Researcher: Which surface does this minibinder cover on its target, a Sphingomonas RelE/ParE family toxin from a type II toxin-antitoxin system?

The target sequence is MKDIRWAKLATDDVEAIERWYRGVDQELAAKMLDRIVSSTRLLSDHALAGPIELYGTRRKRRVAGTPYNLFYRVTGDHVRVLRVLHHAQDQSRR

The starting binder is MSEEERRRREERAKRARPFMAVLALQKRFDRVEASGGSASSEEELRSIIREIEEEMERARSEGVDVSFLENLLEQVKTRLAAVLARQ

This is the structural model for those sequences.
Amino acid sequence: MKDIRWAKLATDDVEAIERWYRGVDQELAAKMLDRIVSSTRLLSDHALAGPIELYGTRRKRRVAGTPYNLFYRVTGDHVRVLRVLHHAQDQSRR
Amino acid sequence: MSEEERRRREERAKRARPFMAVLALQKRFDRVEASGGSASSEEELRSIIREIEEEMERARSEGVDVSFLENLLEQVKTRLAAVLARQ
């Protein structure tokens, strides 16, 4: 439905996540990426379901089964993924 | 250890590859967008398109969804068309 676009910081976040988990276990890295992909595809259909953060138009959606959140913004015809952060980083980077 | 687990592991790896390619190619496309359009932009845009198409062919041969690659391909082709129209 809506196109997905990736901000540079979001691409850096995912690449860092992949690198971190690949250093531990290549299979775990693939699982994490698969969950990020699945959650991102849901944004095409359900972007407005995620709660708006208190201080802006940025929305947050948990990546199911992981400690990560997708942070994104919805515009007319696309969703821009802004960041993919571990929930602990989320708190420190308000 | 089981053959089912090994197969699932391989299938997840197959899905991960085109997604990581999309992210890398998005960054290359963003760099071209920031550079303001030139003759070298046309060649880089054509190169990005070729790489997207190669990744799509590989993903399709493995039965993997190509929708992220298709989405990016459309964006890059639209930009190339705009660059060519100014020539």

Modeller: It covers a face built from two helices and a neighbouring strand, with hydrophobic side chains in the middle and charged ones around them. The binder meets it mainly with helices 1 and 3. Every structure and binding outcome here is a computational prediction, not a measurement. Each candidate is compared with the template, the best design up to that point.

Researcher: What happens with L to K at position 23 and K to L at position 27, both in binder helix 1, plus D to E at loop position 65?

Modeller: The candidate ranks far lower. In the template, binder L23 rests on target W6, T11 and V14, binder K27 forms salt bridges with target D12 and E15, and binder D65 pairs with target R41. The candidate has no reliable placement. Putting charge into a hydrophobic patch while removing it beside acids could explain this, but the mutations cannot be separated.

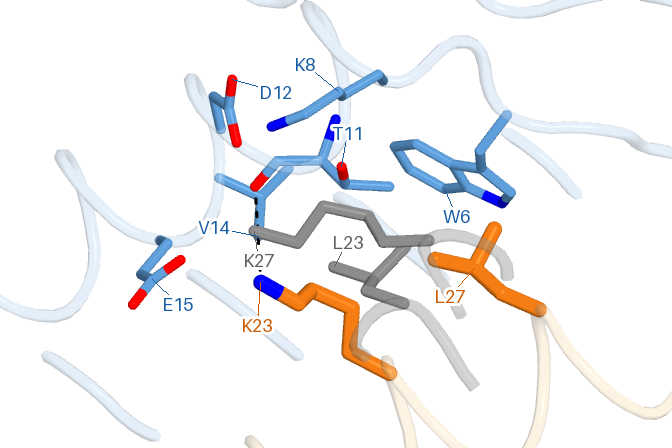
L to K at position 23 and K to L at position 27 near target W6, T11, D12, V14 and E15, with old side chains gray, new ones orange and target residues blue. These views use one predicted model apiece and draw its polar contacts as dashes; the discussion ignores those that don't recur across predictions.

Researcher: How about F to I at position 68, in helix 3?

Modeller: That is predicted to destabilize the complex. The binder's phenylalanine lies against target I4, V37, T40 and R41, whereas isoleucine keeps no lasting contact. Binder F19 gains target V14, but the shorter, branched side chain at 68 seems unable to reach its own patch.

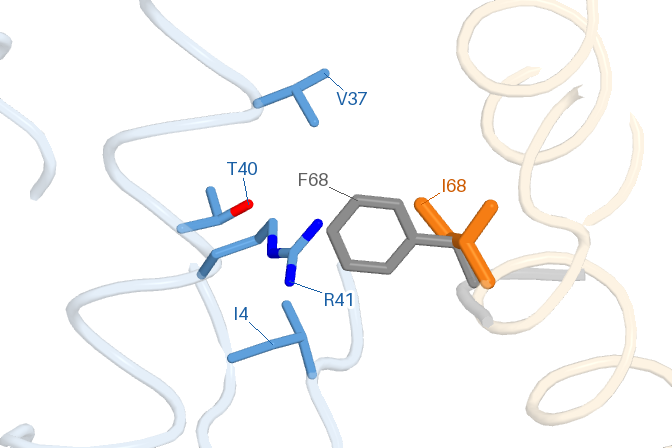
F to I at position 68, with target I4, V37, T40 and R41.

Researcher: And K to E at position 27 with D to Y at position 65?

Modeller: This pair ranks far lower, with no dependable binding arrangement. Glutamate would face target D12 and E15, replacing attraction with repulsion, and tyrosine cannot form the salt bridge to target R41. Either could contribute.

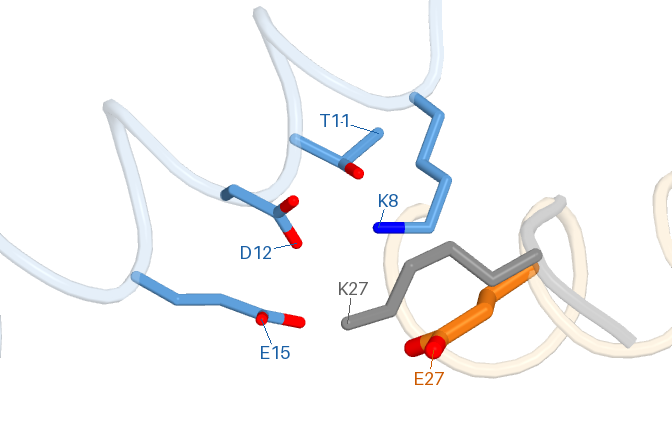
K to E at position 27, laid onto the earlier design's pose, with target K8, T11, D12 and E15.

Researcher: Take A to K at position 16 and Q to E at position 26 in helix 1, with R to A at position 86 in helix 3.

Modeller: Together they are predicted to stabilize the complex, and this becomes the template. Binder A16 only grazes target L33; lysine lies against it and forms a salt bridge with target E18, though near the positive R22. Binder E26 keeps glutamine's contact with target W6, adding a hydrogen bond to its backbone and a salt bridge with target R5. Position 86 has no stable contact either way, and binder F19 loses target I36. The new charge pairs plausibly help, though no mutation is tested alone.

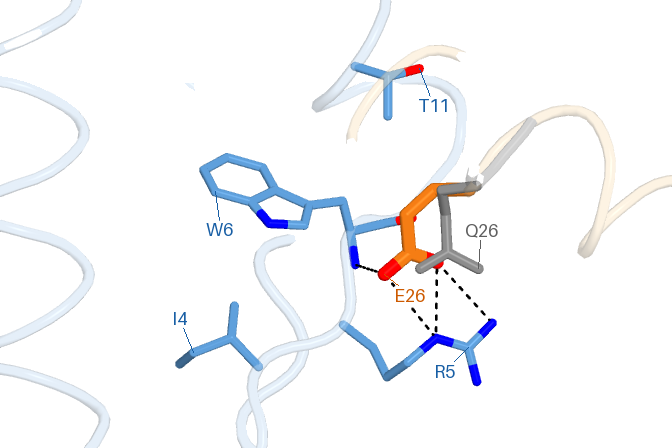
Q to E at position 26, with target I4, R5, W6 and T11.

Researcher: What does N to D at position 71, in helix 3, do?

Modeller: It ranks lower. The binder's asparagine sits against target D3. Aspartate stays there but brings two negative charges together, the likely cost. A salt bridge between binder D30 and target R5 also disappears.

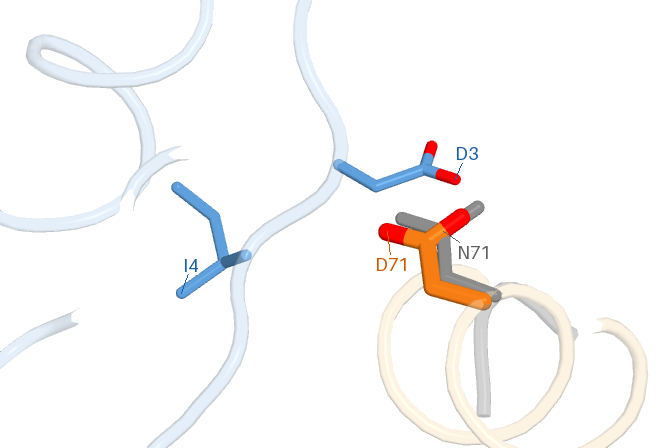
N to D at position 71, with target D3 and I4.

Researcher: What about F to L at position 68?

Modeller: The ranking is essentially unchanged, so the template keeps phenylalanine. Leucine retains target V37 while giving up I4, T40 and R41. Since isoleucine holds none of these, reaching V37 with a hydrophobic group may be enough.

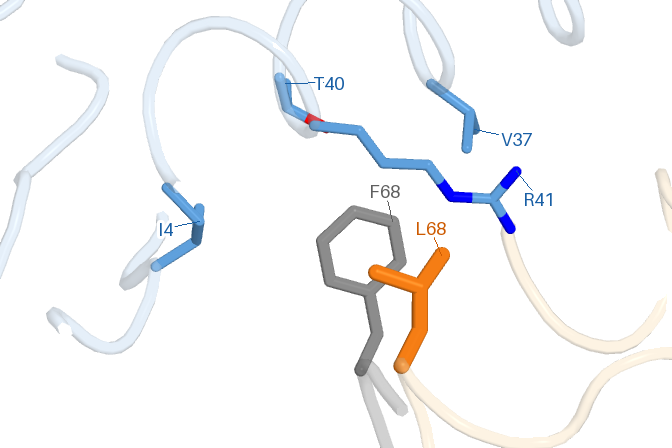
F to L at position 68, with target I4, V37, T40 and R41.

Researcher: And F to R at position 68?

Modeller: Arginine is predicted to destabilize the complex severely. It leaves the ring's patch and merely brushes target I4 and W6. Elsewhere, binder E26 loses target R5, and binder K16 takes over from R12 against target A30. A positive group probably suits neither the hydrophobic V37 nor the positive R41 of the target.

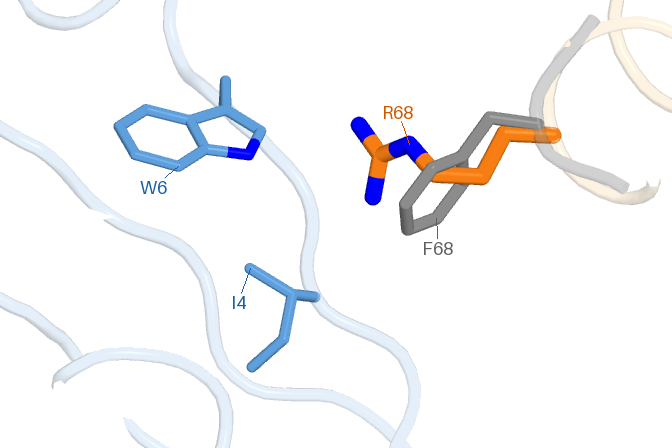
F to R at position 68, with the old binder laid onto the new pose and target I4 and W6 drawn.

Researcher: How does K to F at position 27 fare?

Modeller: It ranks far lower, and its position on the target becomes uncertain. The template's lysine lies along target K8 and T11 and pairs with D12 and E15. A ring cannot make those salt bridges. Because this mutation stands alone, it shows that the prediction depends on this lysine, probably through its charge.

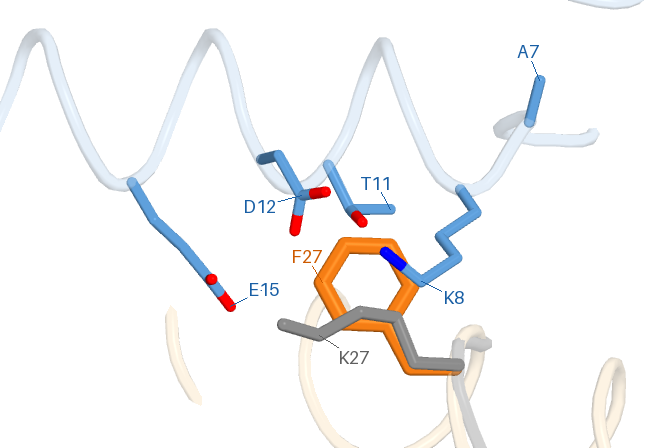
K to F at position 27, laid onto the earlier design's pose, with target K8, T11, D12 and E15.

Researcher: Consider E to M at position 11 in helix 1 and Q to W at position 75 in helix 3.

Modeller: This candidate ranks higher and becomes the template. Binder position 11 makes no persistent contact before or after. Binder Q75 touches and hydrogen-bonds to target R5; tryptophan still rests on R5, extends to target D77 and H78, and hydrogen-bonds to D3 instead. Binder D30 loses its salt bridge with target R5. The broad ring with its hydrogen-bond donor is a plausible source of the gain, though methionine may contribute.

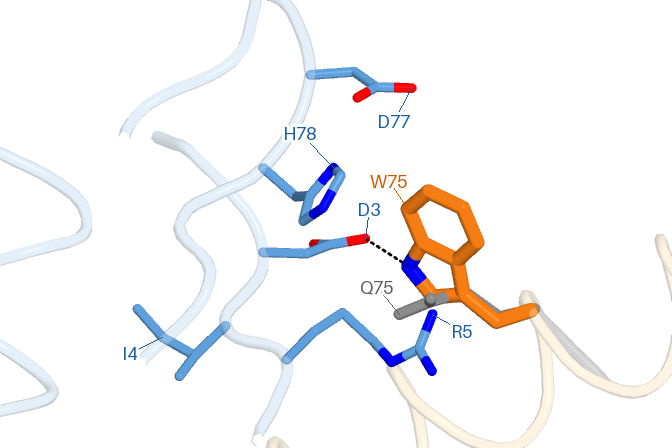
Q to W at position 75, with target D3, R5, D77 and H78.

Researcher: On this template, what comes of F to L at position 68?

Modeller: It ranks about level again and is not carried forward. Of the target residues under the ring, I4, V37, T40 and R41, leucine keeps only V37. Aromatic character therefore appears optional here.

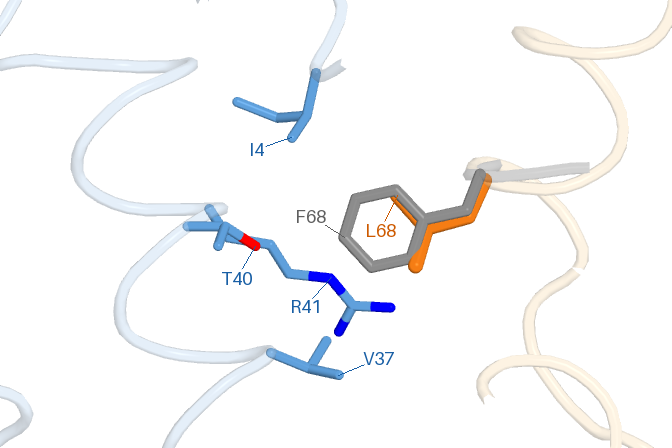
F to L at position 68 beside target I4, V37, T40 and R41.

Researcher: What about K to I at position 27 and F to W at position 29 in helix 1, with S to T at position 67 in helix 3?

Modeller: The combination is predicted to destabilize the complex greatly, leaving no trustworthy pose. Isoleucine removes the charge facing target D12 and E15. Binder F29 rests on target R5 and binder S67 hydrogen-bonds to target R41, and both replacements add bulk. Losing lysine may be sufficient, so this says little about the other mutations.

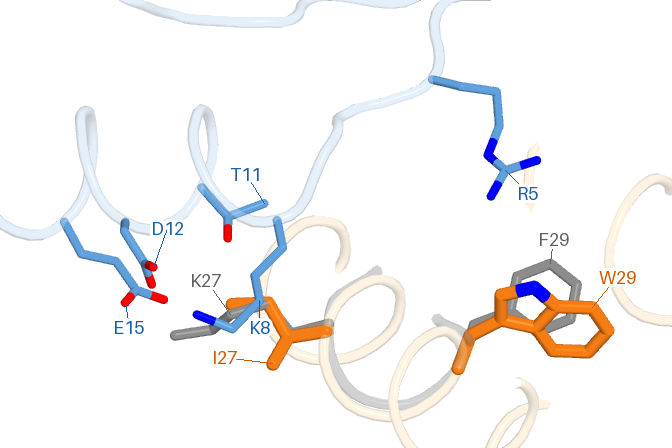
K to I at position 27 and F to W at position 29, laid onto the earlier design's pose, with target R5, K8, D12 and E15.

Researcher: How does the current template respond to N to D at position 71?

Modeller: The candidate ranks far lower, a steeper fall than before, and has no convincing placement. Replacing the neutral amide against target D3 with an acid again suggests repulsion. The contacts do not explain the larger penalty.

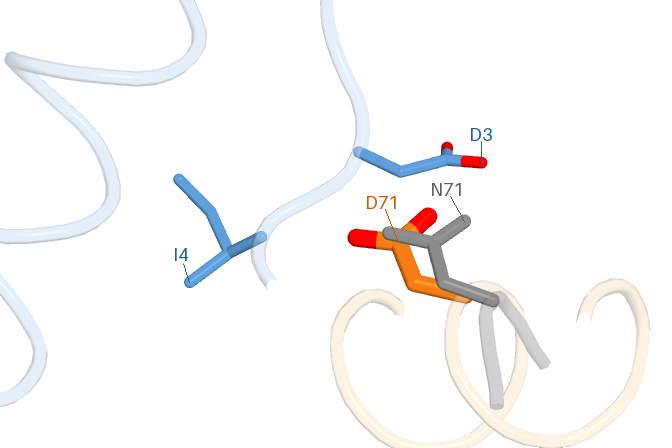
N to D at position 71 beside target D3 and I4.

Researcher: And R to D at position 15, in helix 1, with N to I at position 71?

Modeller: A large destabilization is predicted, and no clear pose emerges. Binder R15 forms a salt bridge with target D34, which aspartate would repel. Isoleucine would put a nonpolar group against target D3 in place of an amide. Their shares of the loss are unknown.

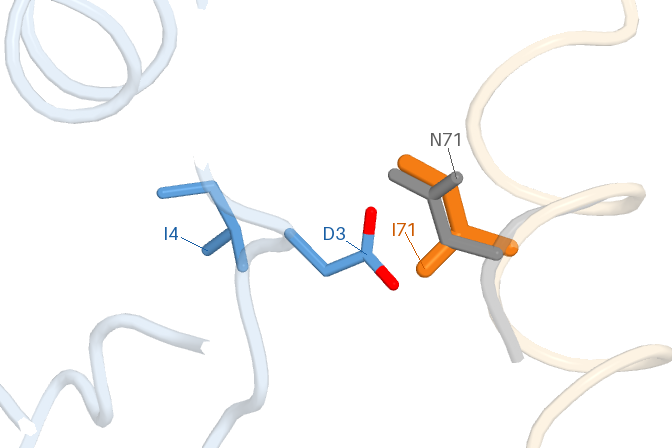
N to I at position 71, laid onto the earlier design's pose, with target D3 and I4.

Researcher: Within helix 1, what follows from R to E at position 12, M to E at position 20 and K to L at position 27?

Modeller: They rank far lower, with the binding mode unresolved. Binder R12 pairs with target E27 and lies against A30, K31 and D34. Binder M20 nestles against target E15, E18 and L33. Both new glutamates would therefore face acids, while leucine removes the salt bridges to target D12 and E15. All of this probably mismatches the target's negative charges.

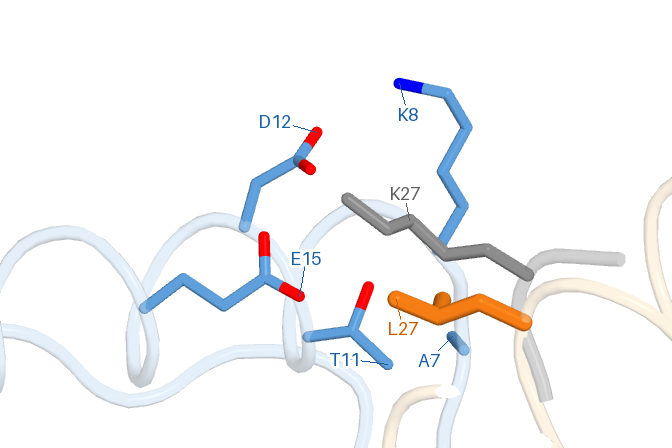
K to L at position 27, laid onto the earlier design's pose, with target K8, T11, D12 and E15.

Researcher: What does E to R at position 74, in helix 3, do?

Modeller: It is predicted to stabilize the complex and joins the template. The binder's glutamate has no consistent contact in the preceding template, while arginine forms a salt bridge with target D3. Binder F68 loses target T40, but the new attraction apparently outweighs that. This fits the penalty for an acid at binder position 71, beside the same aspartate.

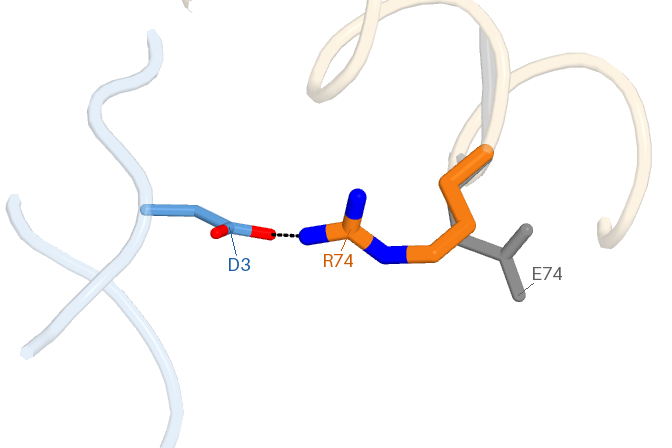
E to R at position 74, with target D3.

Researcher: How about L to W at position 23 with E to Q at position 26?

Modeller: That candidate ranks far lower and cannot be placed with confidence. Tryptophan may be too large for leucine's space among target W6, T11 and V14. Glutamine gives up the salt bridge with target R5, but the starting binder docks with glutamine there, so crowding is the likelier cause.

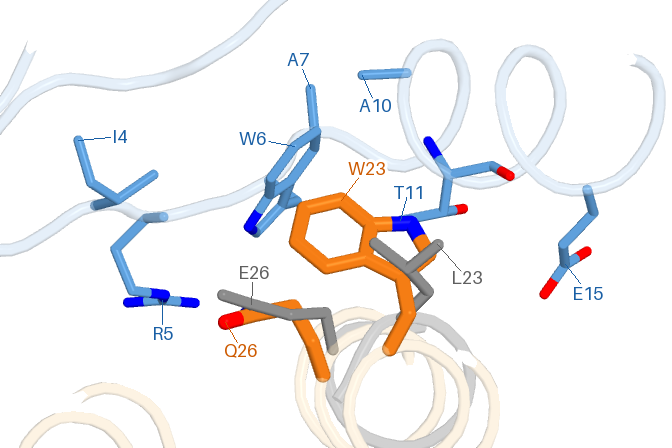
L to W at position 23 and E to Q at position 26, laid onto the earlier design's pose, with target R5, W6, T11 and E15.

Researcher: And F to Y at position 19 and D to N at position 30 in helix 1, plus F to K at position 68?

Modeller: These are predicted to destabilize the complex sharply, with no credible pose. Binder F19 sits among target W6, V14, L33 and V37, where a hydroxyl could be hard to bury. Asparagine removes binder D30's salt bridge, now with target R80. Lysine brings charge to the patch of target I4, V37 and R41, recalling arginine's poor result, though it is not tested alone.

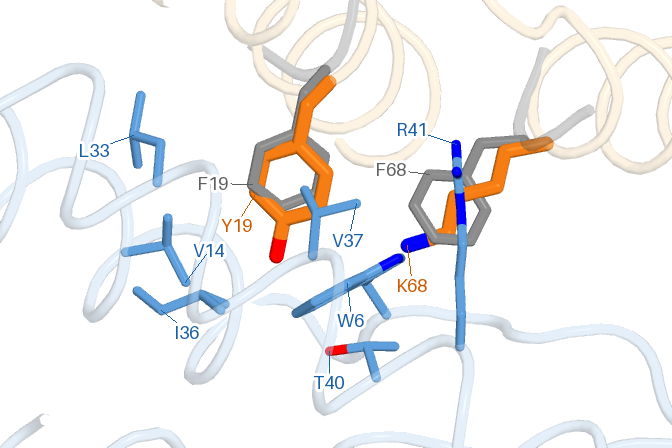
F to Y at position 19 and F to K at position 68, laid onto the earlier design's pose, with target W6, L33, V37 and R41.

Researcher: What happens with D to G at position 65, in the loop?

Modeller: The ranking barely moves, and the template keeps aspartate. Glycine loses the salt bridge with target R41 and makes no regular contact, so that pairing seems dispensable. The earlier losses involving binder position 65 may owe more to their accompanying mutations.

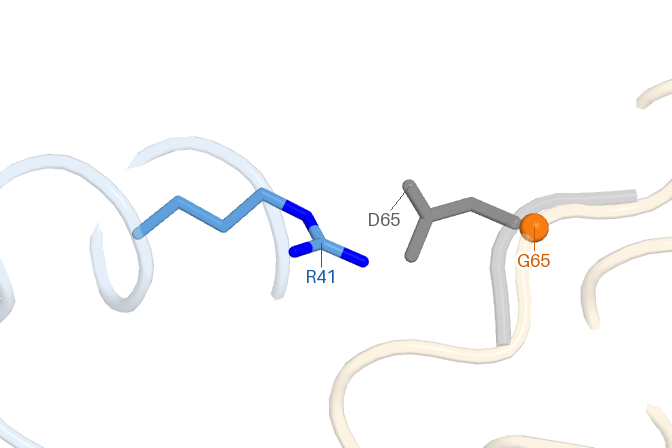
D to G at position 65, with target R41.

Researcher: Which design is best overall?

Modeller: The one carrying M11, K16, E26, R74, W75 and A86. It ranks far higher than the start, with a confidently predicted interface.

Its sequence is MSEEERRRREMRAKRKRPFMAVLALEKRFDRVEASGGSASSEEELRSIIREIEEEMERARSEGVDVSFLENLLRWVKTRLAAVLAAQ

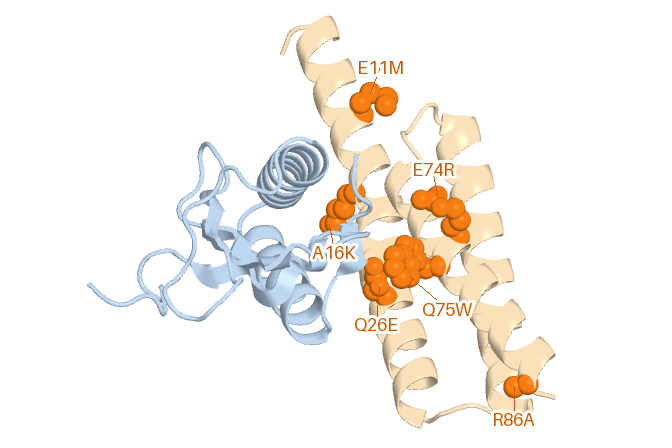
The final complex, with the target pale blue, the binder pale orange and side chains that differ from the start as orange spheres.

Researcher: What does this target want from a binder?

Modeller: The predictions favor a hydrophobic centre surrounded by matched charges. Binder F19 and L23 cover target W6 and V14, and position 68 suits phenylalanine or leucine reaching target V37. Binder K27 facing target D12 and E15, and R74 facing target D3, have support from single mutations, as does neutral N71. Binder K16, E26 and W75 are favored as parts of combinations, while R12 and R15 pair with target acids but are not tested individually. The salt bridge from binder position 65 looks optional.

The predictions disfavor replacing binder K27, placing an acid beside target D3, and using isoleucine or arginine at position 68. With less certainty, they also argue against acids at binder positions 12, 15 and 20, and against charge or extra bulk at position 23.